The target is a secretion system C-terminal sorting domain-containing protein from unclassified Ignavibacteria.

Target sequence: MNNLVPSEFYLGQNYPNPFKEKTTIKYCVAYKTKVQITVYNSEGKEIEKLVDEEKNPGTYEVEFQSAVGSRQLAKGNYFYRLEAGSYSSEKKMQIIK

Starting nanobody, numbered sequentially along the chain: QVQLQESGGGLVQAGGSLKLSCTASGLTLSDRAMGWFRQIARKKREFVASISADGSSTNYLDSVKGRFIISRDDAKNTLYLQMNSLKPEDTAVYYCAARNGFLKMKDPEEYDYWGQGTQVTVSS

Co-folded model of the target and the binder:
Amino acid sequence: MNNLVPSEFYLGQNYPNPFKEKTTIKYCVAYKTKVQITVYNSEGKEIEKLVDEEKNPGTYEVEFQSAVGSRQLAKGNYFYRLEAGSYSSEKKMQIIK
Amino acid sequence: QVQLQESGGGLVQAGGSLKLSCTASGLTLSDRAMGWFRQIARKKREFVASISADGSSTNYLDSVKGRFIISRDDAKNTLYLQMNSLKPEDTAVYYCAARNGFLKMKDPEEYDYWGQGTQVTVSS
């Protein structure tokens, strides 16, 4: 059981950043609610929903990969947004080759 | 104290041009998406243009596409709106707005900070 129950929602800066193939995003959920984490390209177009489900309070991690199957993302800036209830936060990440 | 201050408004004849500026104090514009909105008396604020935090992506109201250009100069902490081929229907108070986020947005409720507005009047 995770004994660290966060008092606030939080979206972490991905690590590593910049990254070539994989990066990890940490986030915190303060109360049970639906949580969405969505990745966007520099034009604001949705690339992938990393999280789209109800979550209990806690601290979590999710991995993002620059290539999945036959999709390979170009190097450059990408953004990810956490939405949970009335909370939202956005971060920038950079893919390098 | 956070302040967004618009300037560059005024009276111009139809077909003319104006360039609006918005300078921030107490707030760094880098890493924030920004937008311009306008309001005609007794109407809701209307989206005009938005720009992403890194400046790479923009949105425009359809009626201003090709005539208006949003841009930013983060070194000067300033947002711009170049308005060309102005029409009388462009007459409004223009507002600068900033987000606590990177993504460009059209909905005014996505914007966290607002300027006081500058009047643009386009005569026929």

Nothing was measured: every structure and effect on binding is a model's prediction.

How is binding affected by G101L/M105E in the nanobody?

Result: Negatively, the model predicts, and it cannot place the variant reliably. Both CDR3 residues originally just graze target E90, with M105 also brushing R81. Leucine may restrict a bend that glycine allows, and glutamate may repel E90. The starting design remains the baseline.

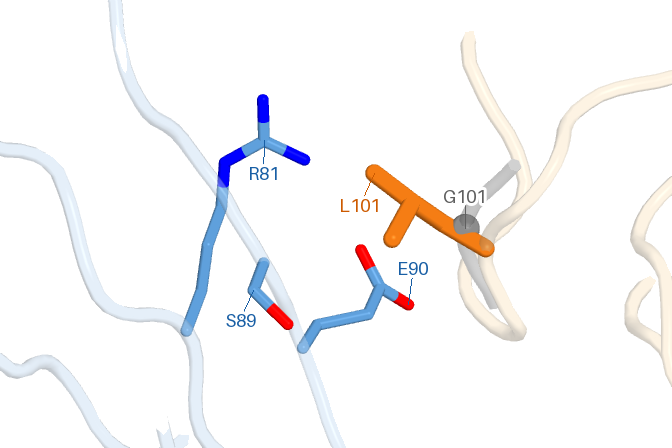
G101L near target R81, S89 and E90, with the old side chain gray, the new one orange and the target blue, as in all close-ups. Only one of the repeated predictions is pictured each time, with dashes for its possible hydrogen bonds; the text counts only contacts that most of the models share.

Would S52N/S57N/L103I/K104P likely compromise the binder's hold on the target?

Result: Unlikely; the predicted hold tightens, and this variant becomes the baseline. The binder shifts. N52, whose predecessor skimmed target S42, now rests against target F79. P104 joins it there, giving up lysine's hydrogen bond to the target's E43 backbone. I103 preserves leucine's contacts with target Y40, F79 and E90.

In CDR2, position 57 moves from target E43 to S42, binder N59 takes over the hydrogen bond to E43, and binder D54 gains a salt bridge to target K92. Better coverage of the aromatic F79 plausibly helps, but no single mutation can claim the gain.

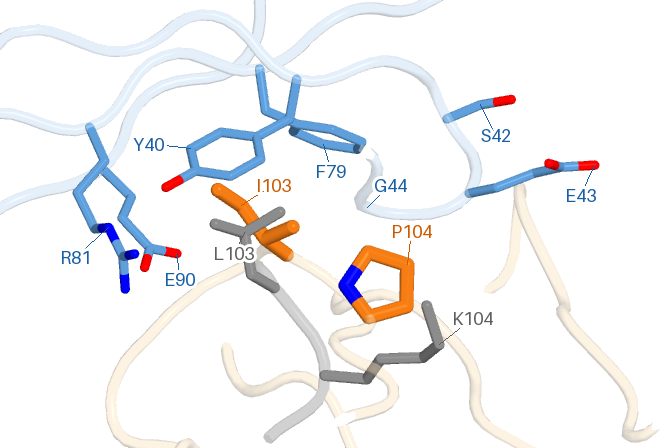
L103I and K104P near target Y40, E43, F79 and E90.

Does D54W/S56E/N59E/I103A make the binder–target association less stable?

Result: Yes, far less stable by prediction, with no dependable placement. The mutations remove D54's partnership with target K92 and replace the residues hydrogen-bonding to target N77 and E43. Glutamate at 59 could repel E43, while alanine at 103 is probably too small to cover target Y40 and F79.

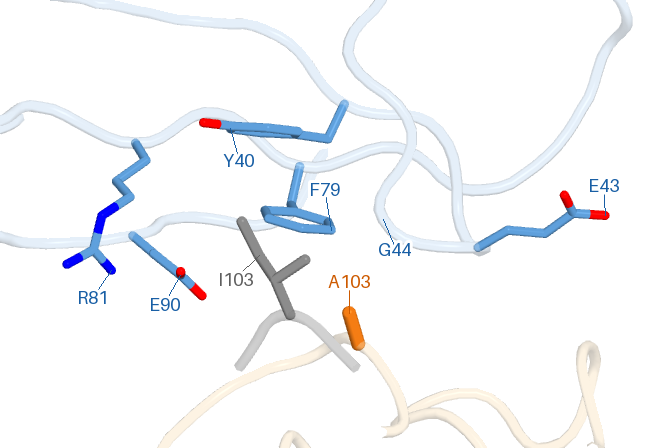
I103A near target Y40, F79 and E90.

How does the F102Q/I103H variant fare against the target compared with the baseline?

Result: It fares far worse in the model, and its position is uncertain. Baseline F102 lies against target K91, I103 covers Y40 and F79, and both hydrogen-bond to E90 through the backbone. Polar replacements can still offer backbone bonds in principle, so the loss of hydrophobic packing is the likelier problem.

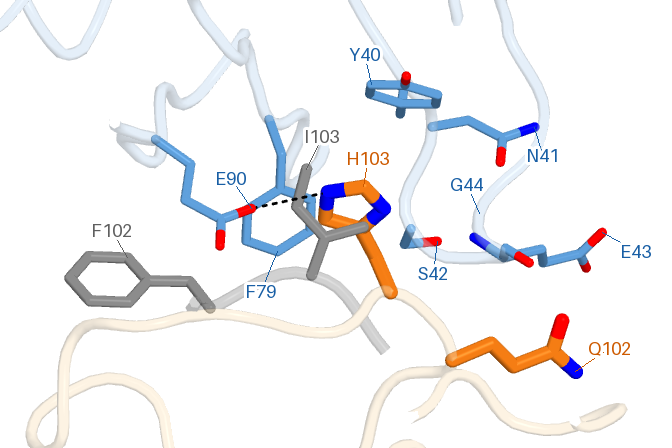
I103H and F102Q near target Y40, F79 and E90.

What does R99Q/I103L do to binding?

Result: Predicted binding suffers greatly, and no reliable complex emerges. Leucine at 103 made the same contacts as isoleucine in the starting design, so suspicion falls on R99Q. Although R99 sits near the like-charged target R81, it forms a salt bridge with target E90 that neutral glutamine cannot replace.

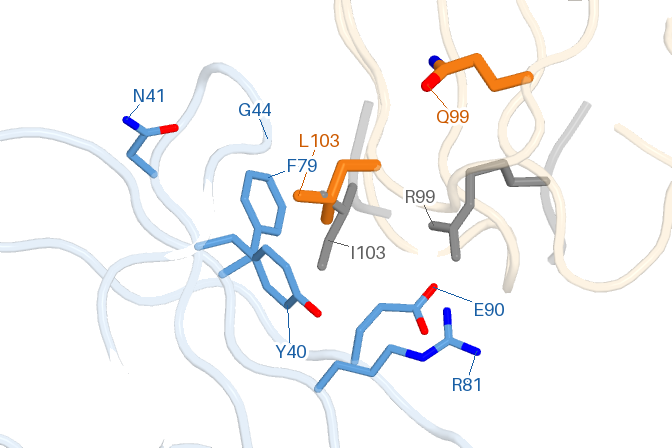
I103L and R99Q near target Y40, F79, R81 and E90.

Is N57F/F102L/P104Y/E110R likely to loosen the binder's hold?

Result: Yes, the predicted hold is much weaker, and the docking is unresolved. E110R turns a salt bridge with target R81 into potential repulsion. Large rings also replace N57 beside target S42 and P104 against F79, where they may not fit. These changes obscure any effect of F102L next to target K91.

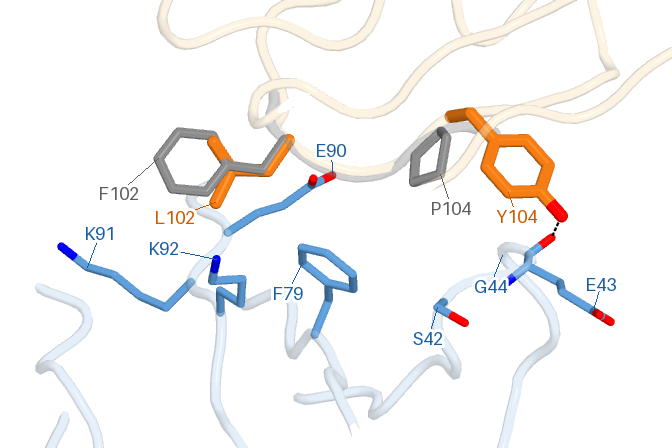
F102L and P104Y near target F79, E90 and K91.

Does M105D/E110Y destabilize the association?

Result: Yes, the computed association is far less stable, with no trustworthy arrangement. Baseline M105 leans on target Y40, a ring that a short, charged aspartate is ill suited to cover. Tyrosine at 110 removes the negative charge that pairs with target R81. Either loss could be responsible.

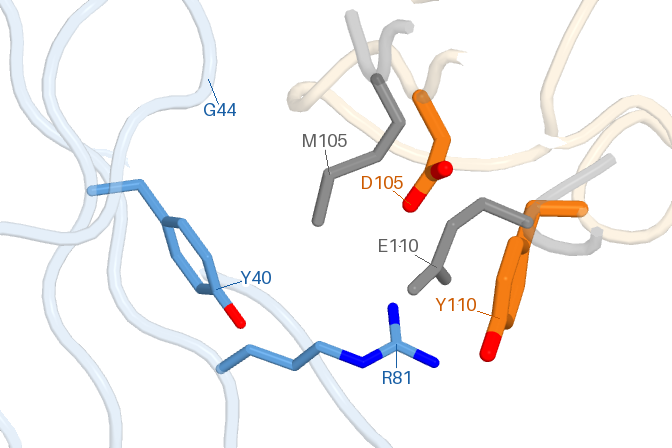
M105D and E110Y near target Y40, G44 and R81.

How does R99N/M105V compare with the baseline?

Result: It is predicted to fare far worse, and the model finds no convincing fit. Asparagine forfeits R99's salt bridge to target E90. Valine keeps position 105 hydrophobic, but may lack methionine's reach toward target Y40.

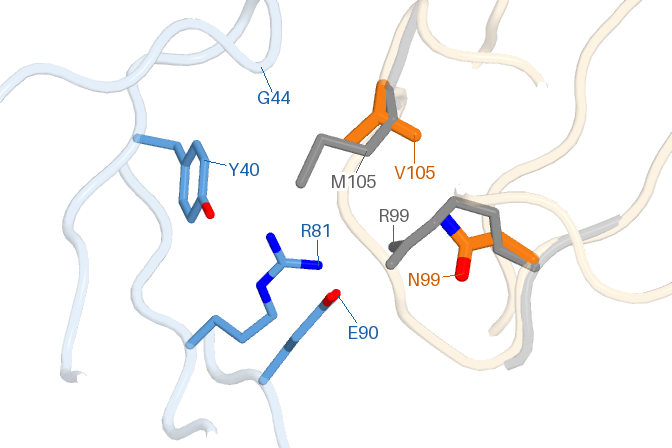
M105V and R99N, laid onto the baseline's pose, near target Y40, R81 and E90.

How is binding affected by N59K/F102N?

Result: Very negatively, according to the prediction, which leaves the placement in doubt. Lysine might seem a good partner for target E43, but N59 bonds to that residue's backbone, where geometry probably matters more than charge. Asparagine at 102 also removes the hydrophobic surface facing target K91.

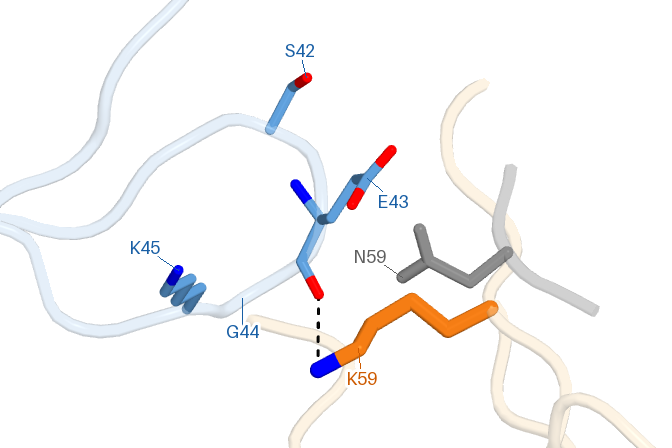
N59K near target S42, E43, G44 and K45.

Would F102L/D112N likely compromise the hold?

Result: Unlikely; the predicted hold becomes much tighter, making this the baseline. Where phenylalanine rested only on target K91, leucine fits against F79, E90 and K91 and keeps the backbone bond to E90. Binder N59's hydrogen bond moves from the target's E43 backbone to that of S42.

The branched side chain seems to suit this spot better than a flat ring, and the earlier setback involving F102L probably came from its companion mutations. Position 112 has no lasting target contact before or after, though an indirect contribution remains possible.

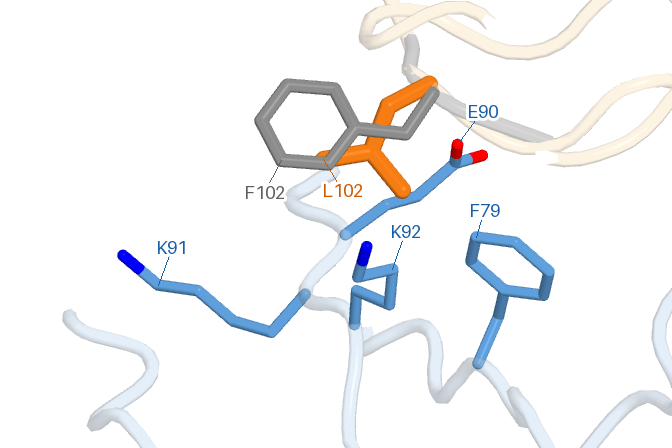
F102L near target F79, E90, K91 and K92.

Does D54R/R99F/I103R/P104A make the association less stable?

Result: Yes, predicted stability falls sharply, and the binder has no clear seat. Arginine at 54 puts a positive charge by target K92, and phenylalanine at 99 cannot form a salt bridge with E90. I103R brings charge onto target Y40 and F79, while P104A trims the surface covering F79.

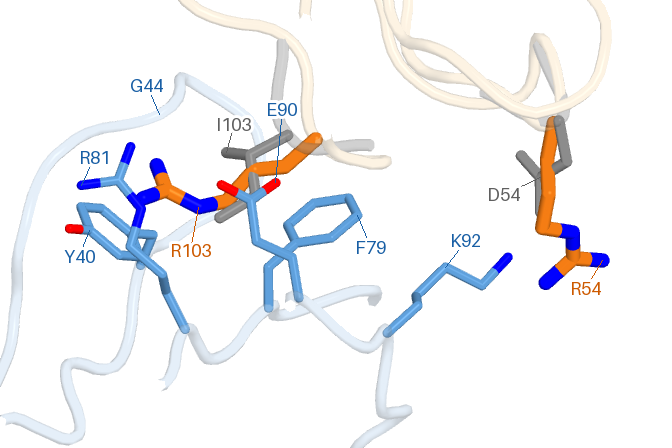
I103R and D54R, laid onto the baseline's pose, near target Y40, F79 and K92.

How does N59H/L102K/P104D/K106W fare against the target?

Result: Far worse than the baseline in the model, with no credible placement. L102 and P104 both touch target F79, and burying charges against that ring is probably costly. Histidine may also disturb N59's bond to target S42. K106 scarcely reaches target E43, so its contacts say little about the tryptophan.

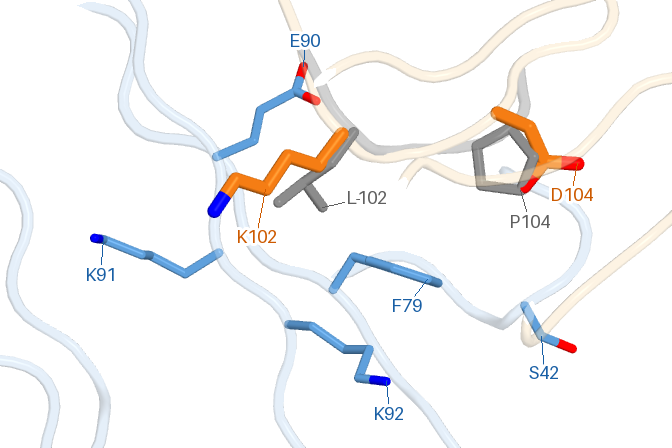
L102K and P104D, laid onto the baseline's pose, near target F79, E90 and K91.

What happens to binding with N57D/L102F?

Result: Predicted binding is much poorer. Aspartate at 57 retains asparagine's contact with target S42 and hydrogen bond to N77, and packs against N77 as well. Phenylalanine at 102 keeps F79 and the backbone bond, but loses leucine's packing against target E90 and K91. Binder N52 also leaves F79. This supports an aliphatic side chain at 102, although the added charge at 57 may share the blame.

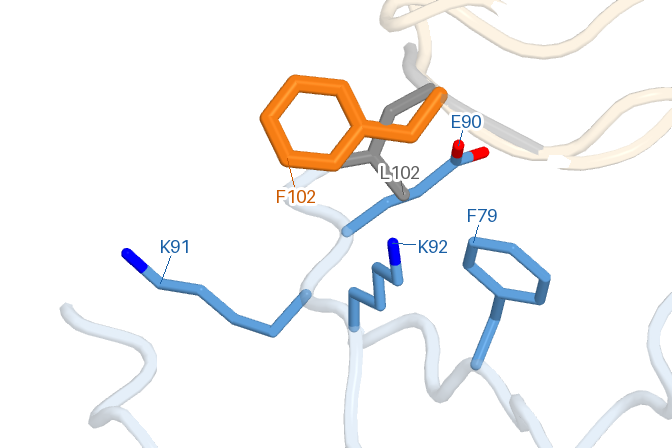
L102F near target F79, E90, K91 and K92.

Would R99E/L102Q likely weaken the binder's grip?

Result: Yes, severely in the prediction, and the binding geometry is unclear. Glutamate at 99 could attract target R81, but it replaces the salt bridge to E90 with like charges. Glutamine meanwhile puts a polar group where leucine nestles against target F79 and K91.

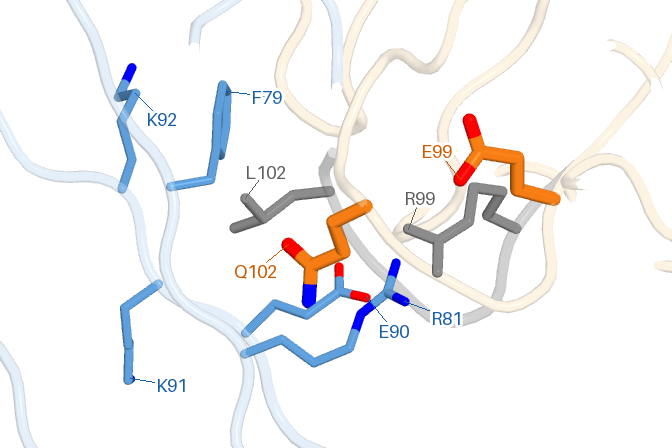
L102Q and R99E near target F79, R81 and E90.

Is the association less stable with D54W/S56G/L102N/K106R?

Result: Yes, it is computed to be far less stable. W54 touches target K92 without a salt bridge, G56 loses serine's hydrogen bond to target N77, and binder N57 leaves S42. R106, like lysine, only skims target E43. N102 keeps the backbone bond to target E90 but none of leucine's packing, suggesting that this bond cannot make up for the lost side-chain contacts.

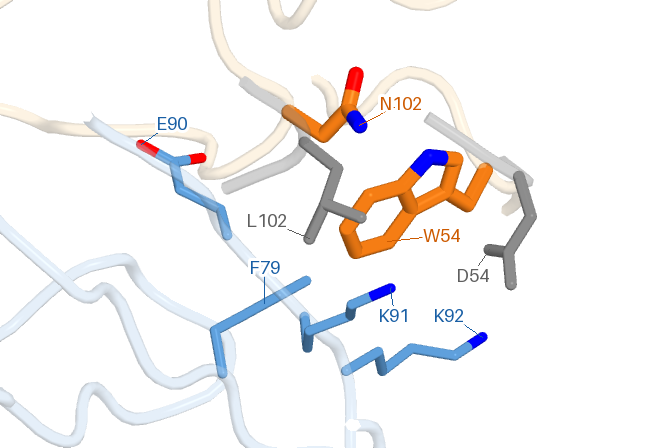
L102N and D54W near target F79, E90, K91 and K92.

How does N52D/L102I fare compared with the baseline?

Result: It is predicted to fare better, and it becomes the baseline. D52 stays against target F79 and adds a salt bridge to K92. I102 keeps all of leucine's contacts and reaches K92 too. Binder S56 switches its hydrogen bond from target N77 to K92, while N57 settles against N77 instead of S42. Surrounding this lysine's charged tip and hydrocarbon stem plausibly explains the gain, though the two mutations cannot be separated.

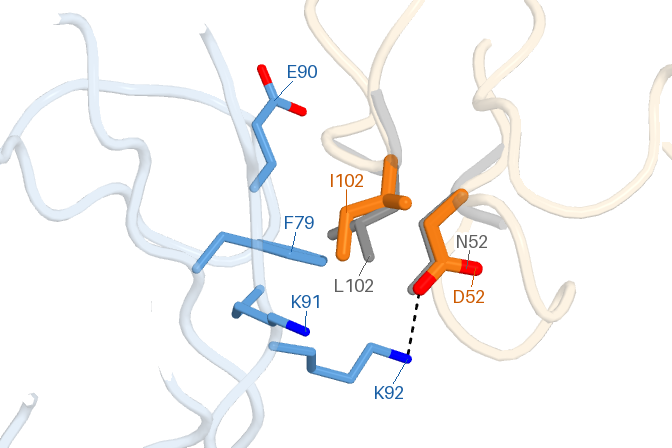
L102I and N52D near target F79, E90, K91 and K92.

This variant is the best overall. It carries S52D/S57N/F102I/L103I/K104P/D112N, has a confidently modelled interface, and is predicted to bind far better than the starting nanobody.

Final sequence: QVQLQESGGGLVQAGGSLKLSCTASGLTLSDRAMGWFRQIARKKREFVASIDADGSNTNYLDSVKGRFIISRDDAKNTLYLQMNSLKPEDTAVYYCAARNGIIPMKDPEEYNYWGQGTQVTVSS

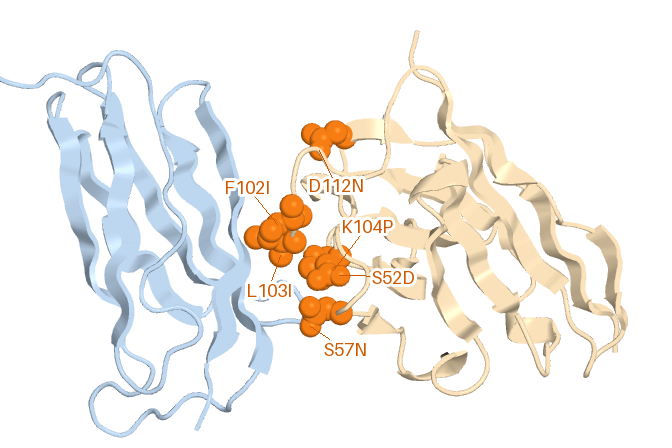
The final complex, with the target pale blue, the binder pale orange and side chains that differ from the start as orange spheres.

Against this target, the predictions favor a hydrophobic CDR3 stretch over the strand residues Y40, F79 and E90 to K92. That means isoleucine or leucine at binder 102 and 103, both with backbone bonds to E90, a compact proline at 104 against F79, and methionine at 105 reaching Y40.

Around this core, they favor matched charges: binder R99 for target E90, E110 for R81, and aspartates at 52 and 54 for K92. Small polar residues at binder 56, 57 and 59 supply hydrogen bonds to target K92, N77 and the S42 backbone, respectively.

The predictions argue against polar or charged side chains at 102 to 105, and against removing or reversing the paired charges. A ring at 102 also looks less suitable than a branched chain. Because every variant combines mutations, these preferences are inferences from recurring patterns.